The target was bacterial small ribosomal subunit protein uS15.

Target sequence: MLTQEAKSEIIAKYAVHEGDTGSPEVQIAVLTARIAYLTEHLKEHKKDHHSRRGLLKMVGHRRRLLSYLYKKDIERYRSIIAKLNLRK

Starting binder: SSDEELAKFILEILDEFVLVAPEIVGEIVGEENEGLVDEDELDEAIDDILKDLIDELFEEDSLEGMEEVLEKMLKELEKLRKKFMKIKEARKNQ

Modelled complex:
């Protein structure tokens, strides 16, 4: 589970400007952390279908946010991909 | 442990999905789309691939099997890309 403290640290690290709590970059970063946690959980609890559906929703949401950035601002897309080490 | 290695590989595959799928969407519905391709239909097709990917990843117990799931995902995304690009090009020529 992602704690409020961990979430706040992610928001501070990936903020695009001062006070940023909801930009696509921040949302993608928070989703990436939640996806990592839930993936670890599911390897030990494969039959937890509620969490599996949650993972599907989070990965889909992250993909849509990245699609948005790719279309609207390719440099922001490239920047968040690099910051999160999503490109190999 | 083996489960930790599998979980890391699953995350790498999910990350590959979010690198490839947005670029496909951007290519198809970029500045030149002009309503030629229905974005909701494209998003739904991509989400269907993701659903199958997740189902297969959590049924797989070996790294070799996960590599096969990854290759399948990439093939399905490429098929989807070709399908929607053909639709776009056909509509451009009308």
């Amino acid at each position: 589970m992602l704690t409020q403290e961990a979430k706040s640290e992610i928001i501070a690290k990936y903020a695009v400007h001062e006070g940023d709590t909801g930009s696509p970059e921040v949302q993608i970063a928070v989703l990436t952390a939640r996806i990592a946690y839930l993936t670890e959980h599911l390897k030990e609890h494969k039959k937890d279908h509620h969490s599996r559906r949650g993972l599907l929703k989070m990965v889909g949401h992250r993909r849509r946010l990245l699609s948005y950035l790719y279309k609207k601002d390719i440099e922001r897309y490239r920047s968040i991909i690099a910051k999160l080490n999503l490109r190999k | 442990s083996s489960d930790e290695e599998l979980a890391k590989f699953i995350l790498e595959i999910l990350d590959e999905f979010v690198l490839v799928a947005p670029e496909i969407v951007g290519e198809i519905v970029g500045e030149e789309n002009e309503g030629l391709v229905d974005e909701d239909e494209l998003d739904e097709a991509i989400d269907d691939i993701l659903k199958d990917l997740i189902d297969e990843l959590f049924e797989e117990d070996s790294l070799e099997g996960m590599e096969e799931v990854l290759e399948k995902m990439l093939k399905e995304l490429e098929k989807l890309r070709k399908k929607f690009m053909k639709i776009k090009e056909a509509r451009k020529n009308q």

All structures and changes in binding were predicted computationally, and none was measured.

## Step 1: positions 3 and 14

With arginine in place of Asp3 and valine in place of Leu14, the binder ranked lower. Both positions lay in its first helix, and residue 3 only grazed target Lys43 either way. Leu14 had reached lightly toward target Ile35, Thr39, Leu55, Val59 and Arg62, whereas the shorter valine settled against Val59. Binder Asp55 also lost its salt bridge to target Arg52, suggesting a disturbance that spread to the second helix. Neither substitution was kept.

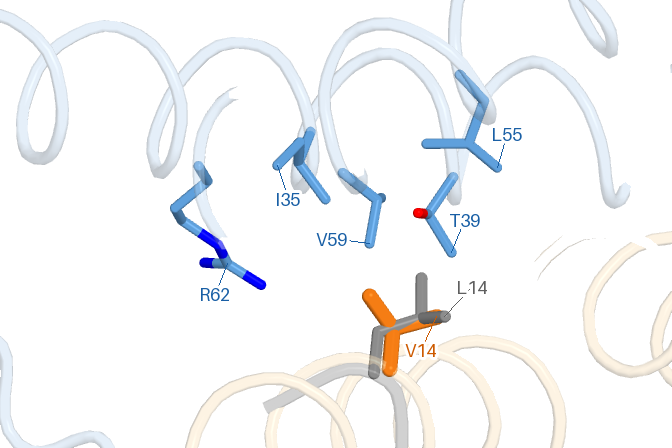
Valine (orange) in place of binder Leu14 (gray), with target Ile35, Thr39, Leu55, Val59 and Arg62 in blue. Throughout, dashed lines are the polar contacts of just the one model drawn; only those that persist from model to model count as bonds in the text.

## Step 2: positions 18 and 21

Glutamine in place of both Val18 and Ala21 brought a large predicted loss and was dropped. In the binder's first helix, Val18 had rested against target Arg62, Arg63 and Leu66, and Ala21 against Arg63. Two longer polar side chains may have been too much for this patch together, but the variant could not be placed reliably, so its contacts were unknown.

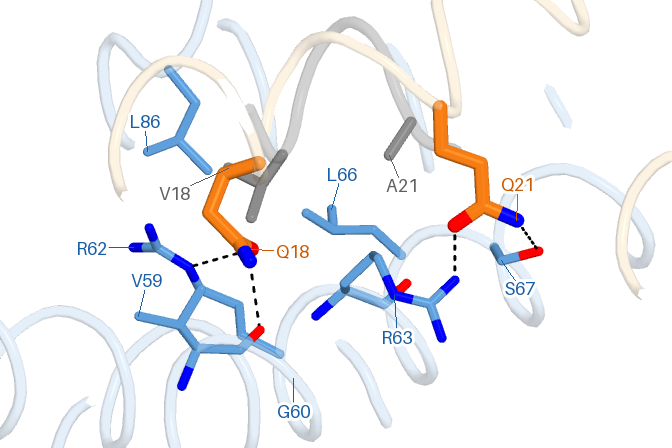
Glutamines in place of binder Val18 and Ala21, with target residues including Arg62, Arg63 and Leu66.

## Step 3: positions 22 and 50

Asparagine in place of Pro22, with arginine in place of Leu50, was predicted to diminish binding sharply. Binder Pro22 had lain against target Arg63, Leu66 and Ser67, while Leu50, in the second helix, covered target Leu56 and Val59. No trustworthy complex emerged. A positive charge would plausibly suit neither that hydrophobic patch nor its basic surroundings, though asparagine may have contributed too. The parent sequence stood.

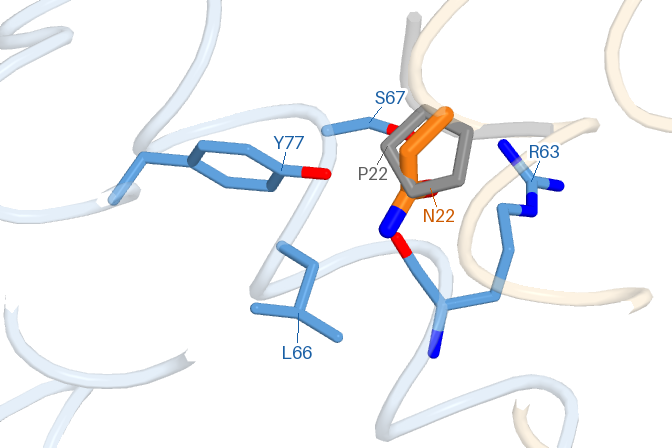
Asparagine in place of binder Pro22, overlaid on the earlier design's pose, with target Arg63, Leu66, Ser67 and Tyr77.

## Step 4: positions 21 and 60

Phenylalanine in place of Ala21 and glycine in place of Glu60 were expected to hurt, and were discarded. The ring still met target Arg63, but binder Phe17 and Pro22 lost contact with that arginine, perhaps through crowding. In the binder's loop, Glu60 had formed a backbone hydrogen bond with target Lys43, whereas glycine only brushed target Lys43 and Lys46. Either change could have been responsible.

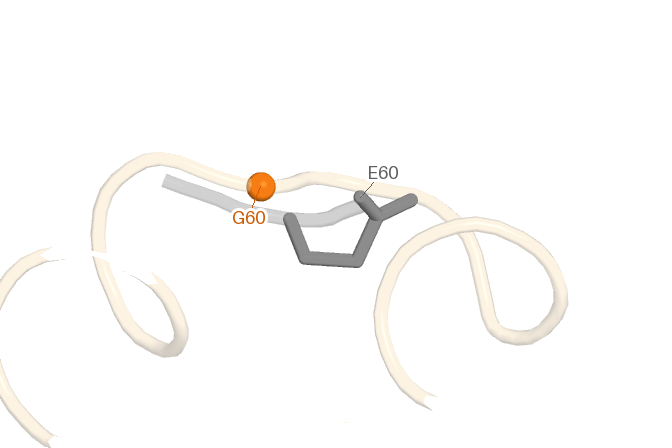
Glycine in place of binder Glu60, with no target residue near enough to be drawn.

## Step 5: positions 3 and 54

The variant with glutamate in place of Asp3 and tyrosine in place of Ile54 ranked far lower and was set aside. Glutamate brought a negative charge close to target Glu44. Tyrosine, in the second helix, kept isoleucine's contacts with target Leu55 and Leu56 and added Arg52, while binder Glu23 lost its salt bridge to target Arg87. Charge repulsion and an oversized ring were both plausible causes.

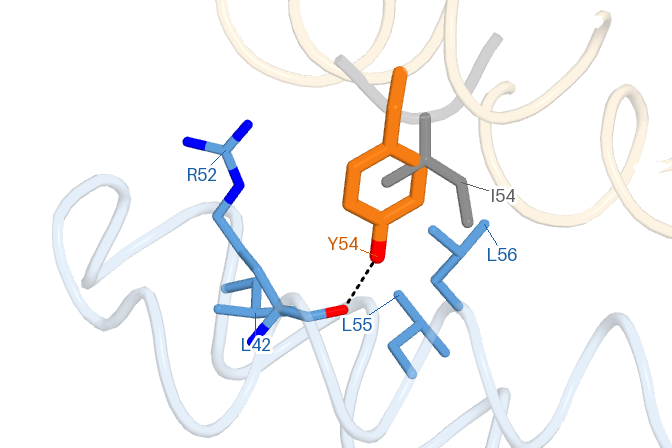
Tyrosine in place of binder Ile54, with target Leu42, Arg52, Leu55 and Leu56.

## Step 6: positions 3 and 12

Asparagine in place of Asp3 and lysine in place of Glu12 gave a predicted gain, and both entered the parent sequence. Asp3 had skimmed target Lys43, and asparagine skimmed both Lys43 and Glu44. Binder residue 12, also in the first helix, made no lasting contact in either form. Removing an acid near target Glu44 may have eased repulsion, but the contacts did little to explain the gain.

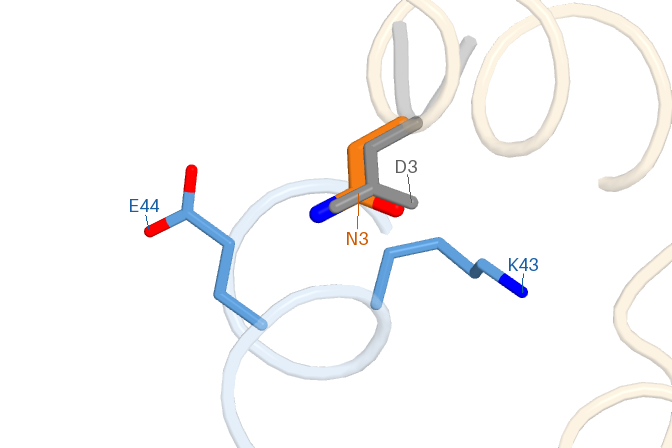
Asparagine in place of binder Asp3, with target Lys43 and Glu44.

## Step 7: positions 15 and 22

Together, asparagine in place of Asp15 and valine in place of Pro22 were predicted to boost binding, and both were carried forward. Binder residue 15 exchanged its salt bridge to target Arg62 for a hydrogen bond and stayed against target Leu86. Valine retained proline's contacts with target Arg63, Leu66 and Ser67 and added Tyr70 and Tyr77, although other binder residues lost contacts with Arg63.

Valine offered nonpolar surface to the tyrosine rings and restored the backbone amide hydrogen that proline lacks, which may have steadied the first helix. This step could not, however, separate the two substitutions.

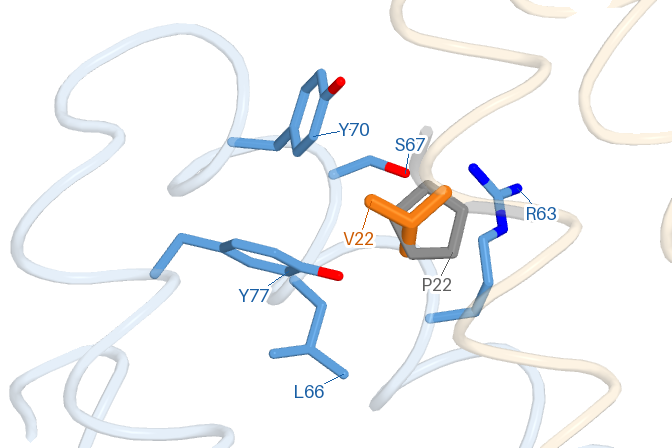
Valine in place of binder Pro22, with target Arg63, Leu66, Ser67, Tyr70 and Tyr77.

## Step 8: positions 12 and 59

Glutamate in place of Lys12 and glutamine in place of Glu59 left the ranking about the same, so the parent sequence stayed. Binder residue 12 gave up a faint contact with target Lys88. At the end of the second helix, Glu59's salt bridge to target Arg52 dwindled to a light touch. That bridge appeared dispensable, possibly because binder Asp55 paired with the same arginine.

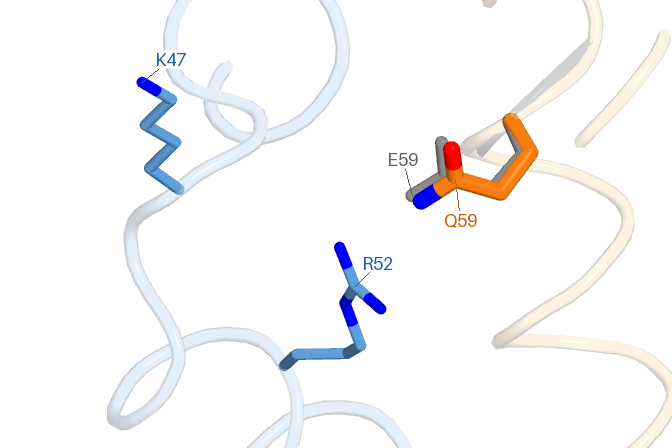
Glutamine in place of binder Glu59, with target Lys47 and Arg52.

## Step 9: positions 46 and 50

Aspartate in place of both Ile46 and Leu50 was expected to hurt badly and was rejected. In the binder's second helix, Ile46 had only grazed target Arg63, while Leu50 covered target Leu56 and Val59. The variant's placement was too uncertain to interpret. As in step 3, a charge facing that hydrophobic patch was a likely problem, though each case involved a second substitution.

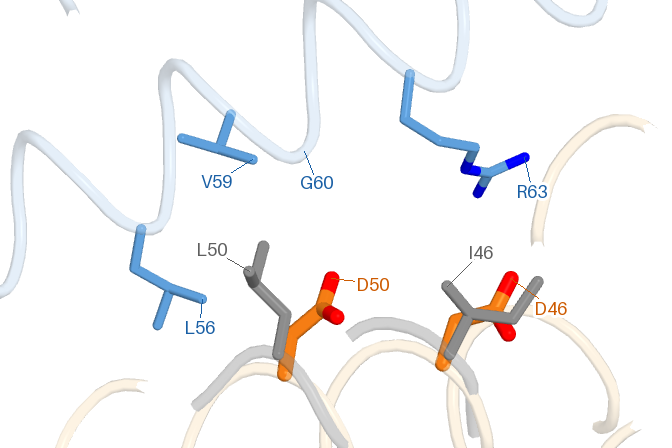
Aspartates in place of binder Ile46 and Leu50, overlaid on the earlier design's pose, with target Leu56, Val59, Gly60 and Arg63.

## Step 10: positions 18 and 39

Tryptophan in place of Val18, paired with aspartate in place of Glu39, produced a predicted loss and was not adopted. Residue 39, in the second helix, kept its salt bridge to target Lys71. Tryptophan extended valine's footprint to target Ile81 and Leu86, but binder Phe17, Val22 and Ile54 lost contact with target Val59, Ser67 and Leu55, respectively. The large ring may have gained its contacts at the expense of the wider fit.

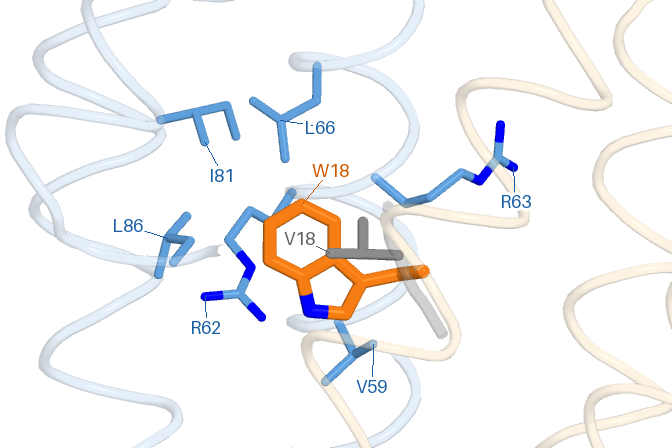
Tryptophan in place of binder Val18, with target residues including Arg62, Leu66, Ile81 and Leu86.

## Step 11: positions 18 and 61

With glutamine in place of Val18 and glutamate in place of Asp61, predicted binding hardly changed, and neither was kept. Glutamine left target Leu66 but stayed against Arg63 and formed hydrogen bonds with Arg62 and the backbone of Val59. In the binder's loop, the salt bridge to target Lys46 faded to slight contact.

Position 18 could thus accept a polar side chain, perhaps because it found hydrogen-bond partners. That cast suspicion on binder Gln21 in step 2, although the parent sequence had since changed.

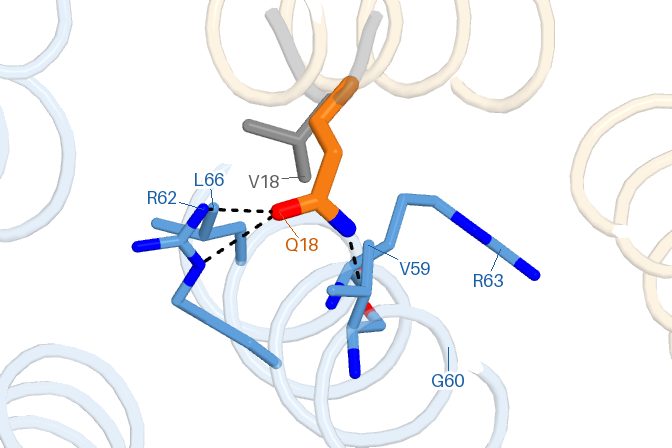
Glutamine in place of binder Val18, with target Val59, Gly60, Arg62, Arg63 and Leu66.

## Step 12: positions 3 and 15

Aspartate in place of both Asn3 and Asn15 ranked about level with the parent sequence, which was retained. Binder residue 3 still lay against target Lys43, and residue 15 recovered its salt bridge to target Arg62 while leaving Leu86. Neither asparagine seemed essential, which pointed indirectly to Val22 as the more useful part of step 7.

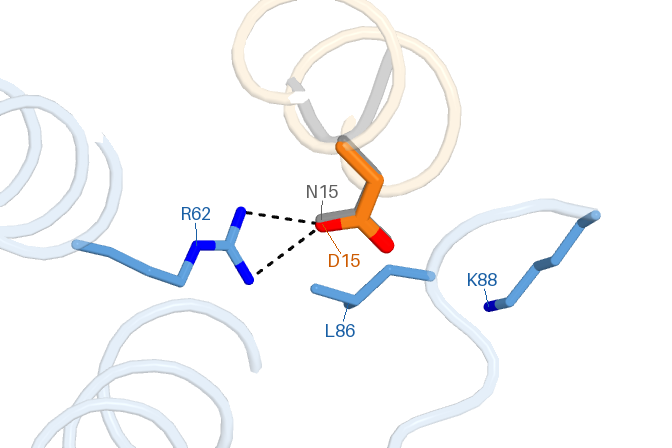
Aspartate in place of binder Asn15, with target Arg62, Leu86 and Lys88.

## Step 13: positions 11 and 50

Arginine in place of Leu11 and isoleucine in place of Leu50 were expected neither to help nor to hurt, and were not retained. Leu11, in the first helix, had touched target Ile35 and Ala36. Arginine lay along target Ala36 and Thr39 and formed a salt bridge with Glu40, perhaps offsetting packing lost farther along the helix. Isoleucine preserved contact with target Leu56 and Val59, consistent with a preference for nonpolar side chains there.

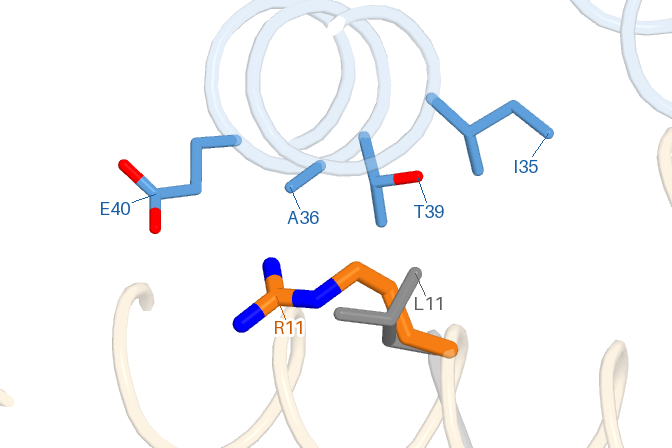
Arginine in place of binder Leu11, with target Ile35, Ala36, Thr39 and Glu40.

## Step 14: positions 15 and 23

Aspartate in place of Asn15 and glycine in place of Glu23 yielded no clear predicted gain or loss, leaving the parent sequence unchanged. Aspartate again replaced the hydrogen bond to target Arg62 with a salt bridge. Binder Glu23 had only skirted target Tyr70 and Arg87, so glycine, which made no stable contact, probably had little to lose.

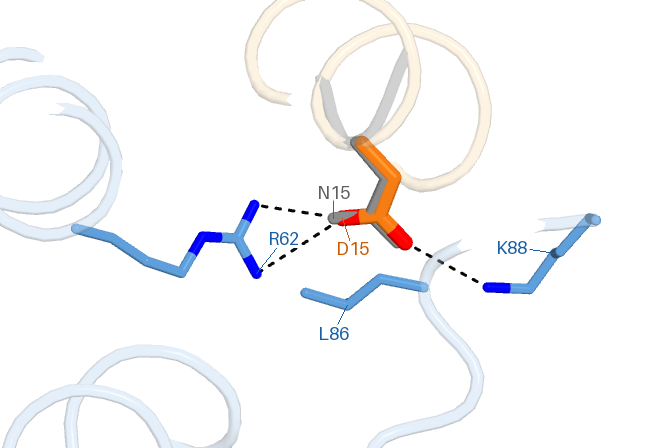
Aspartate in place of binder Asn15, shown beside target Arg62, Leu86 and Lys88.

## Step 15: positions 4 and 23

Aspartate in place of both Glu4 and Glu23 scarcely moved the ranking and was not carried forward. Binder residue 4 had no persistent contact before or after. Residue 23 still brushed target Tyr70 but no longer Arg87. Shortening these peripheral acids in the first helix preserved their charge and apparently mattered little.

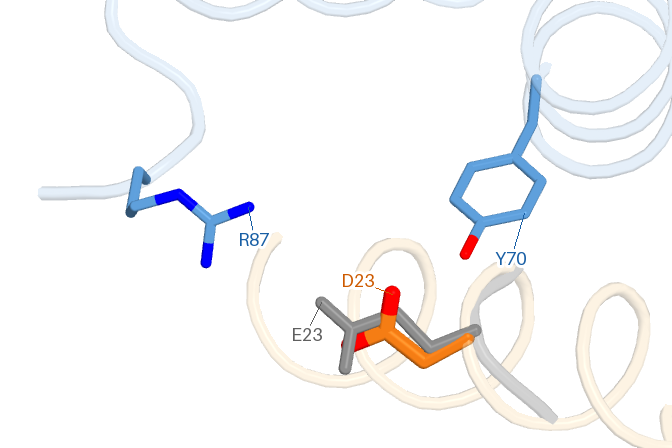
Aspartate in place of binder Glu23, with target Tyr70 and Arg87.

## Step 16: positions 11 and 47

Isoleucine in place of Leu11 and phenylalanine in place of Asp47 were predicted to leave binding much as it was, and the parent sequence remained. Binder residue 11 shifted from target Ile35 and Ala36 to Ala36 and Thr39. In the second helix, residue 47 traded a salt bridge with target Arg64 for nonpolar contact with Leu56, possibly an even exchange.

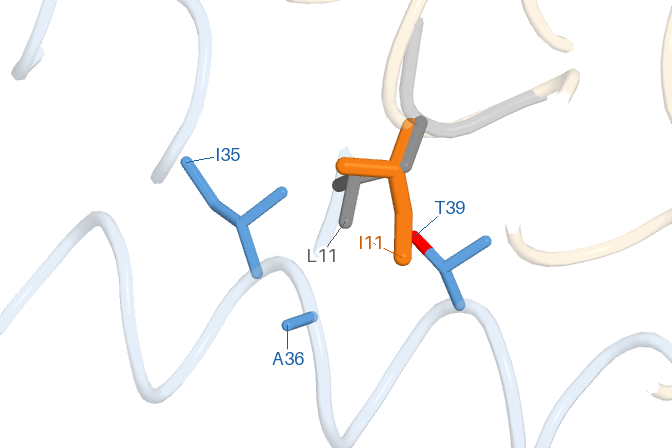
Isoleucine in place of binder Leu11, with target Ile35, Ala36 and Thr39.

## Step 17: positions 19 and 58

Tyrosine in place of Leu19 and tryptophan in place of Phe58 ranked lower and were dropped. Leu19, in the first helix, had nestled against target Ile81, Leu86 and Arg87; tyrosine held only Arg87, adding a hydrogen bond. Tryptophan, in the second helix, kept contact with target Thr39, Leu42 and Leu55, reached Lys46 and Arg52, and hydrogen-bonded to the Leu42 backbone. Lost hydrophobic packing at position 19 was a plausible cause, but tryptophan's bulk could not be excluded.

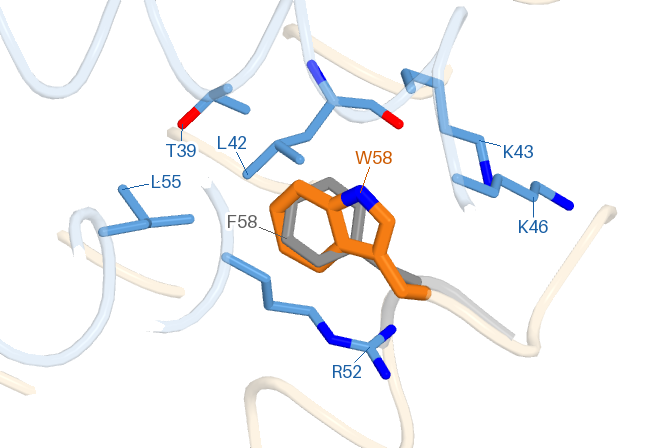
Tryptophan in place of binder Phe58, with target residues including Thr39, Leu42, Lys46, Arg52 and Leu55.

## What the predictions favored

The best design came from step 7: SSNEELAKFILKILNEFVLVAVEIVGEIVGEENEGLVDEDELDEAIDDILKDLIDELFEEDSLEGMEEVLEKMLKELEKLRKKFMKIKEARKNQ

It carried Asn3, Lys12, Asn15 and Val22, ranked far higher than the start, and had a confidently predicted interface.

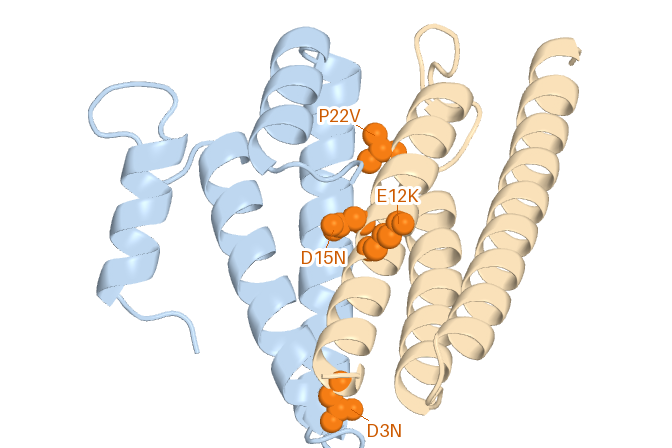
The whole final complex, with the target pale blue, the binder pale orange and side chains that differ from the start as orange spheres.

The predictions favored two helices presenting moderately sized nonpolar side chains to a surface rich in basic residues. In the first helix, this meant valine at 22 against target Leu66, Tyr70 and Tyr77, leucine at 19 against target Ile81 and Leu86, leucine at 14 and a small alanine at 21. Position 18 accepted valine or, in the later parent sequence, glutamine. In the second helix, leucine or isoleucine at 50, with Ile54 and Phe58, covered target Leu42, Leu55, Leu56 and Val59.

Binder acids around this core paired with target Lys46, Arg52, Arg63, Arg64 and Lys71, though the bridges from binder positions 47, 59 and 61 each appeared expendable. Binder positions 11, 15 and 23 also tolerated different chemistry.

Because substitutions came in pairs, individual warnings remained inferences. The predictions disfavored variants with a charge at binder position 50, asparagine at 22, glutamate or arginine at 3, a shorter side chain at 14, a larger one at 21, or added aromatic bulk at 18, 19, 54 or 58, even when the new ring touched more of the target.